Student: The target is dynein axonemal light chain 4 from Hexamitidae: MSDDEDDYLKSMNYPLVIDCDMPEEERVDALEFCVTACEKFPTDPSQCAKVIKDQLDKKFGQSFHVCVGTAYGFAVDNELHHKLHMAYGLLGVLAFKG

The starting minibinder is: SPNKWSIAYYPVPDGPDVIFFILILKGERVILELRVSPDTPREFYFVGPDDGGDIILNIYIDPKKKEITAKDQNGNPVEVVKVSKEEYEKLIQ

The predicted pose of the binder on its target:
């Protein structure tokens, strides 16, 4: 019973890329930054967003913007660049340059 | 104030959902469109560049009331203005 519940909970923590316009080399690193942050801060979206931005800025240059929420939102942007929109379990993550 | 973060938005019903057209301002403009289900209020954290570091905005969306409010990382209110579609389009030109 606890093993079945633990397996169910693990299956809920998986990345789903919804939209991405990053080049492949940038996309792989950006996805890892987002997943790692979501795993470390699953109940602290504020800190999750901050860590993602710090890592993206450090690797790919300023100025990334990061949104993290605990429920799904769908973002459509006319002027976003280097966009990654993903879900990790119940967290929604949107990262982009302005 | 042009030196403070502010938010302008207008909501549009779209089928079962509400689309929030959102403009976040400080110097640079950040333009977002968020589709939100009507069943549950939403909370999002926006982290962006600011003088002397990053700013965190805690953005609260009530899709039933079609309203947005926001606070900065110190809990201080952020200016949020509901605008018409026409006014929003002027702001993003």

Tutor: All structures and binding outcomes here are computed, not measured.

Student: In the binder, E33 on strand 3 grazes target F74, A75 and V76, while F46 on strand 4 rests against target H65 and C67. Is E33W+F46Q an upgrade?

Tutor: No, a large predicted downgrade. W33 meets target V76, and Q46 hydrogen-bonds to target H65 while keeping C67. Added bulk at 33 or lost hydrophobicity at 46 could be responsible.

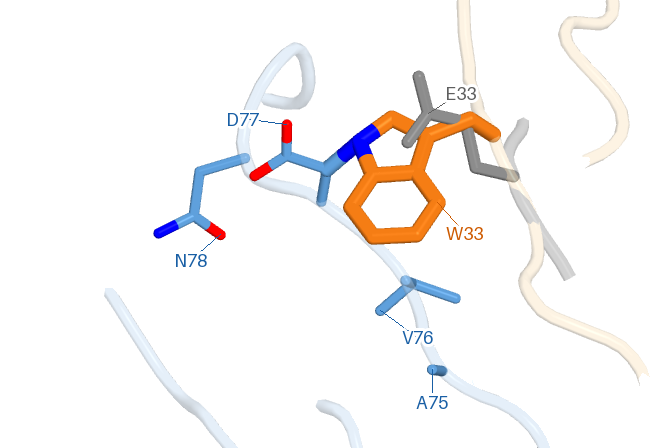
E33W, old side chain gray and new orange, with target A75 to N78 in blue. Each close-up shows one of several predicted models, with close polar atoms joined by dashes; only those that persist from model to model count as bonds in the text.

Student: Binder R35 on strand 3 skims target Y72 to F74, and E43 on strand 4 skims target G69 and T70. Is R35E+E43V harmful or helpful?

Tutor: Neither; it is predicted to be roughly neutral. Both positions still make only glancing contact, which may be why their charges matter little.

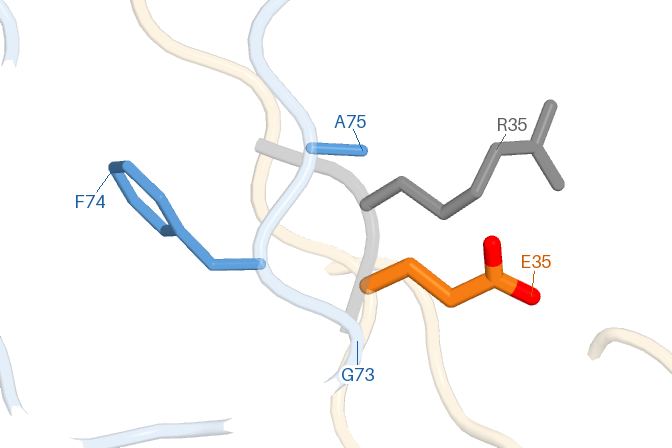
R35E beside target G73, F74 and A75.

Student: Binder P49 on strand 4 lies against target S63 and H65. Does E33W+P49Q make the binder less effective?

Tutor: Yes, far less, by prediction. No reliable bound arrangement emerges, so contacts cannot explain it. E33W appears in both poor variants, but never alone.

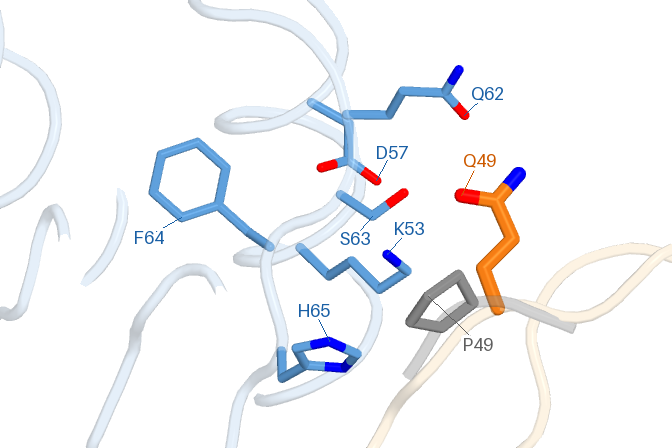
P49Q near target S63, F64 and H65.

Student: On binder strand 4, R42 brushes target A71, while V47 nestles against target A49, K50 and K53 and pairs backbones with V66. Is R42K+V47I worse than the parent sequence?

Tutor: Yes, predicted binding is far worse. K42 has no lasting contact. I47 keeps the backbone bond but packs against target V66 instead of K50, so the site may be too snug for an extra carbon.

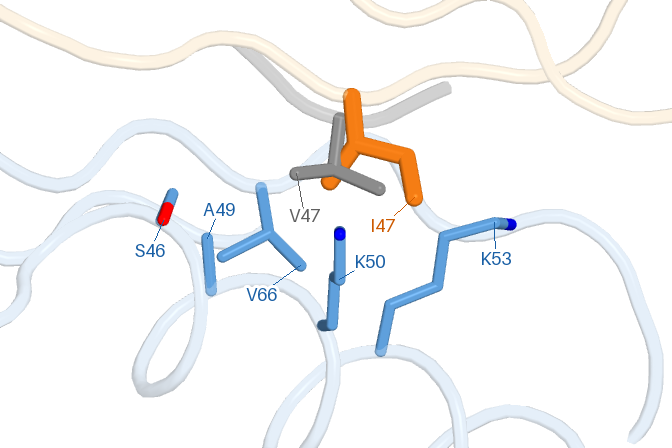
V47I among target A49, K50, K53 and V66.

Student: Binder G48, on strand 4, lightly touches target K53, F64 and H65. True or false: R35S+G48Y weakens binding.

Tutor: True, greatly in the prediction, and no dependable complex is modelled. Since position 35 tolerates glutamate, crowding by the tyrosine seems the likelier cause.

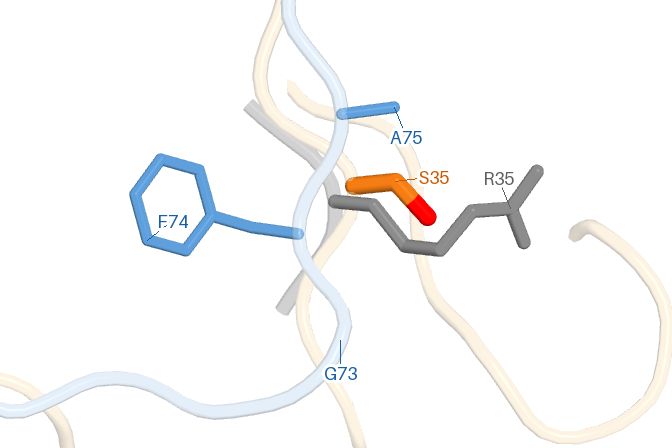
R35S beside target G73, F74 and A75.

Student: Binder Y45, near V47, contacts target P45 and S46 and pairs backbones with V68. Is binding gained or reduced with Y45W+V47R?

Tutor: Predicted binding is sharply reduced, and the binder's placement is uncertain. Arginine beside target K50 and K53 plausibly brings crowding and repulsion, though tryptophan may contribute.

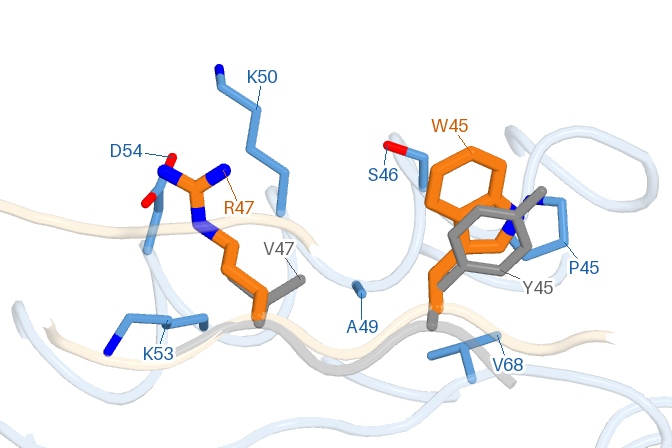
Y45W+V47R with target P45, S46, K50 and K53.

Student: Binder E33 only grazes the target, and loop residue S37 has no stable contact. Is E33R+S37E an upgrade?

Tutor: Yes, a predicted upgrade, and it becomes the parent sequence. R33 lies against target D77 and N78, hydrogen-bonding to N78, as binder I31 now does too. Binder E37 and R35 pair backbones with target G73 and A75, respectively. A positive charge near the acidic D77 may help strand 3 dock, though neither mutation is tested alone.

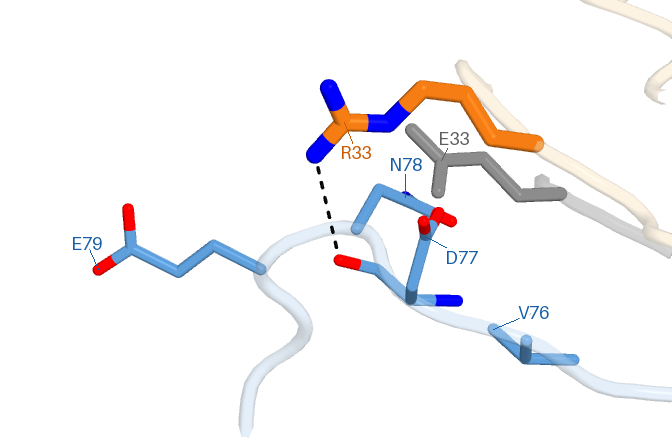
E33R with target V76, D77, N78 and E79.

Student: Binder R35 now pairs with target A75, and R42 packs against and hydrogen-bonds to target Y72. Is R35Y+R42I harmful or helpful?

Tutor: Neither, according to the prediction. Y35 pairs with target G73 and leans on A75, while I42 meets target A71. Binder R33 loses target N78, but a new backbone bond from binder E43 to target T70 may compensate.

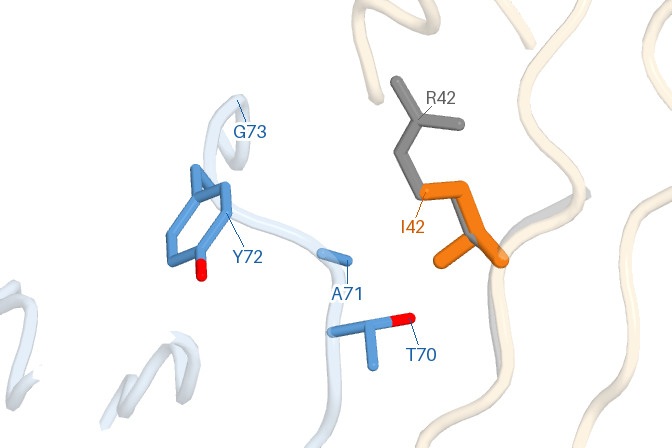
R42I near target T70 to G73.

Student: Binder F21 on strand 2 has no persistent contact, while E37 pairs with target G73. Does F21Y+E37N make the binder less effective?

Tutor: No, it is predicted to be more effective, and becomes the parent sequence. Y21 just reaches target D77, and N37 lets go of the target. Binder I31 replaces V30 against target H65 and F96, and binder L32 gains target L94. This hydrophobic repacking may explain the gain.

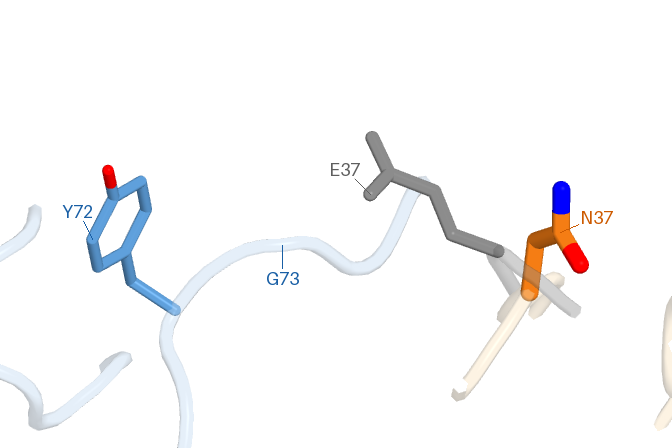
E37N near target Y72 and G73.

Student: Binder loop residue D39 lacks steady contact, and Y45 still rests on target P45 and S46. Is D39P+Y45S worse than the parent sequence?

Tutor: No, their computed binding is comparable. P39 stays uninvolved. S45 keeps the packing and the backbone bond to target V68, adding a hydrogen bond to target S46. The aromatic ring appears dispensable.

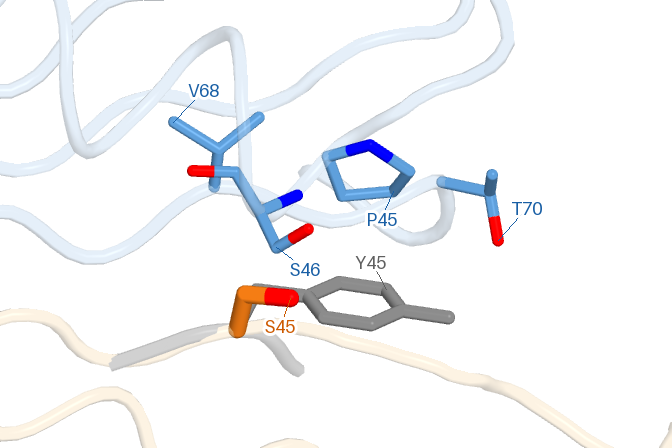
Y45S with target P45, S46 and V68.

Student: Binder E43 pairs backbones with target T70, and F46 leans on target H65. True or false: E43Y+F46I weakens binding.

Tutor: False; predicted binding barely shifts. Y43 loses the pairing and merely brushes target G69, while I46 packs against target C67. A smaller hydrophobic residue may suffice at 46.

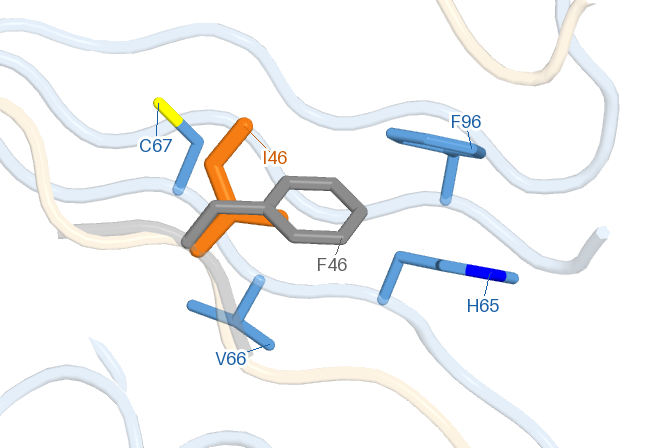
F46I with target H65, C67 and F96.

Student: Neither binder S6 on strand 1 nor E28 in a loop holds a target contact. Is binding gained or reduced with S6R+E28D?

Tutor: Neither; it is predicted to be unchanged, presumably because both replacements also stay out of the interface.

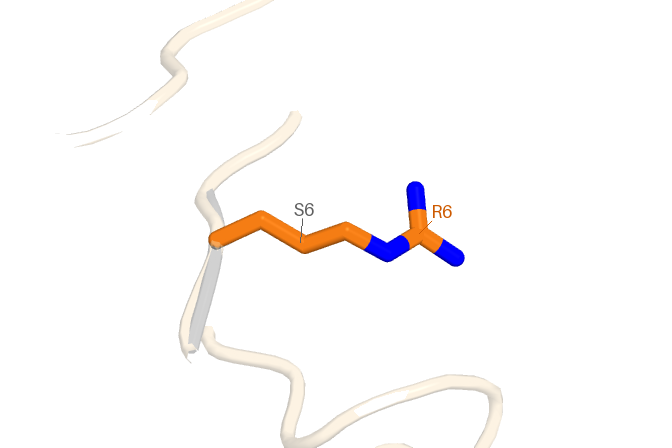
S6R, with no target residue close enough to draw.

Student: Binder F44 on strand 4 covers target C67, G69 and F74, next to Y45 on target P45 and S46. Is F44H+Y45S an upgrade?

Tutor: No, more of a predicted sidegrade. H44 retains only target G69, and S45 again bonds to target S46 and V68. Preserved strand pairing may cushion the lost packing.

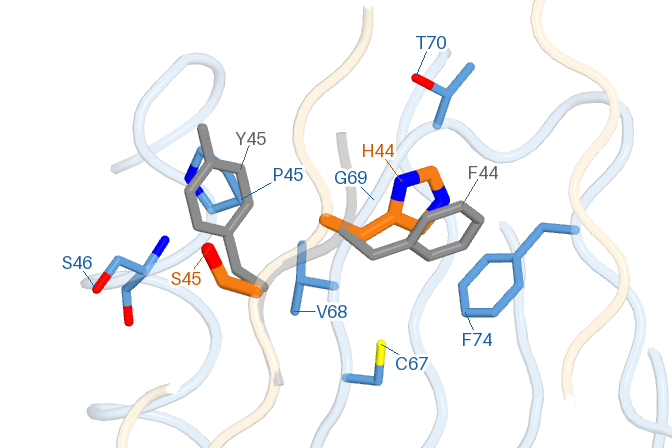
F44H+Y45S with target S46, C67, V68, G69 and F74.

Student: Binder R35 pairs with target A75 and forms a salt bridge with D77, while F44 still covers its patch. Is R35Y+F44V harmful or helpful?

Tutor: Roughly neutral in the model. Y35 loses the salt bridge but lies along target G73 to A75, and V44 scarcely reaches the target. Binder L32 gains target C67 and V76, perhaps offsetting those losses.

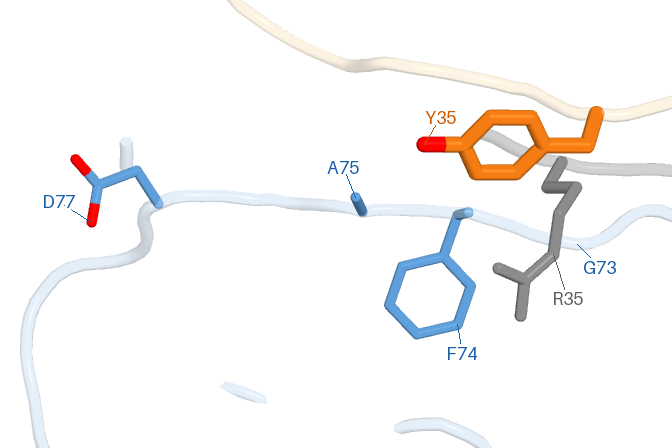
R35Y with target G73, F74, A75 and D77.

Student: Binder Y21 grazes target D77, and R42 rests on target A71. Does Y21F+R42Y make the binder less effective?

Tutor: Yes, predicted binding falls. F21 loses contact, although Y42 spreads over target G69, T70, G73 and F74. Binder V30 displaces I31 again, and L32 loses target L94. That reversal suggests Y21 supports the strand 3 packing, though neither change at 21 is isolated.

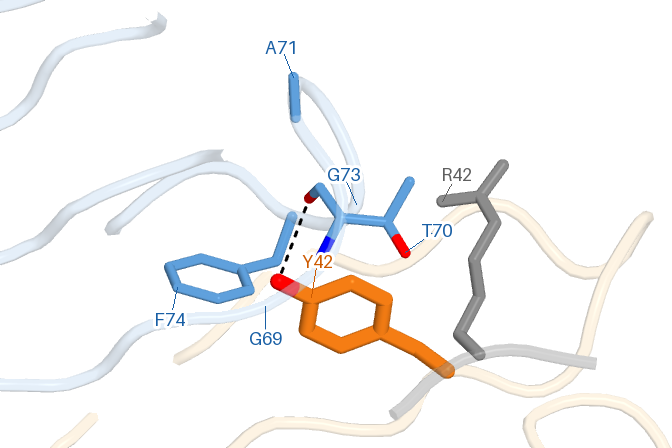
R42Y with target G69, T70, G73 and F74.

Student: Binder G48 sits lightly by target K53, F64 and H65, and I56 on strand 5 skims target S46 and K50. Is G48W+I56W worse than the parent sequence?

Tutor: Yes, far worse by prediction. W48 packs against target H65 and W56 against target K50, so the contacts alone don't explain it. As with G48Y, a large ring may strain the strand's fit.

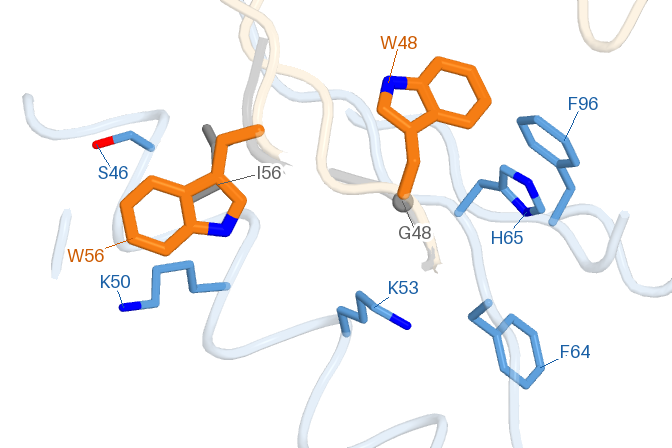
G48W+I56W with target S46, K50, K53 and H65.

Student: On binder strand 3, I31 packs against target H65 and F96, R33 lies along target D77, and both hydrogen-bond to target N78. True or false: I31Q+R33I weakens binding.

Tutor: True, it is predicted to become much weaker. Q31 only brushes target L80. I33 keeps its pairing with target D77 but loses N78, and binder L32 and R35 lose packing too. Removing a hydrophobic anchor and a positive charge probably loosens the strand.

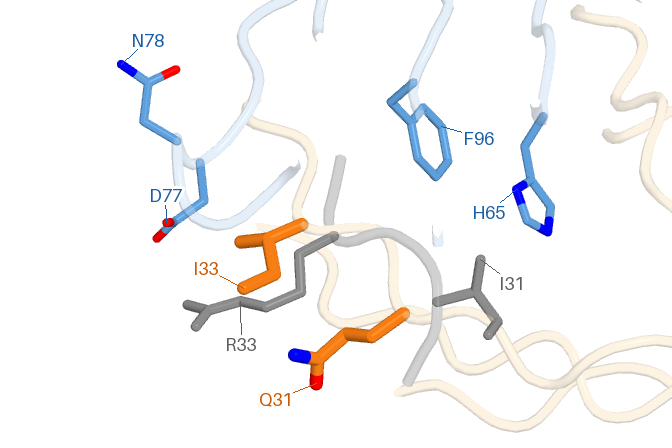
I31Q+R33I with target H65, D77, N78 and F96.

Student: Which variant ranks best overall?

Tutor: The one carrying F21Y+E33R+S37N relative to the start, with far better predicted binding and a confidently modelled interface: SPNKWSIAYYPVPDGPDVIFYILILKGERVILRLRVNPDTPREFYFVGPDDGGDIILNIYIDPKKKEITAKDQNGNPVEVVKVSKEEYEKLIQ

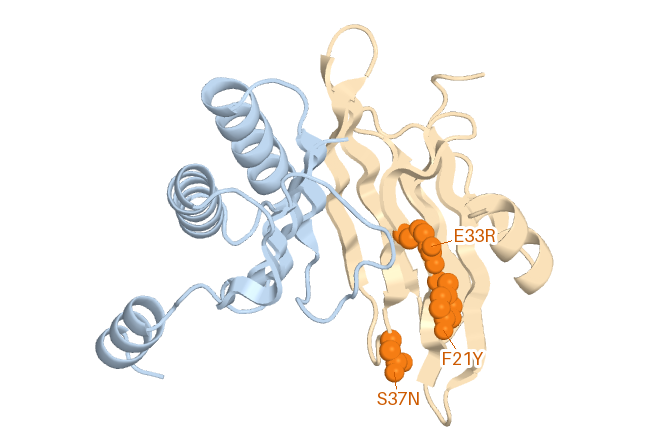
The final complex, target pale blue and binder pale orange, with side chains that differ from the start as orange spheres.

Student: What does this target want from a binder?

Tutor: The predictions favor two strands paired with the target's backbone. On binder strand 3, R33 and R35 pair with target D77 and A75. Arginine seems to suit 33, with hydrophobic I31 and L32 against target F96, possibly helped by binder Y21.

On binder strand 4, positions 43, 45 and 47 pair with target T70, V68 and V66. The favored pattern is a hydrophobic residue at 46, compact valine at 47, glycine at 48 and proline at 49. Nearby, the binder's acidic D54 forms salt bridges with target K50 and K53.

Binder positions 35 and 43 to 45 tolerate some variety. The predictions argue against tryptophan at 33, extra bulk at 47 or 48, and glutamine at 31, 46 or 49, although each warning rests on paired mutations.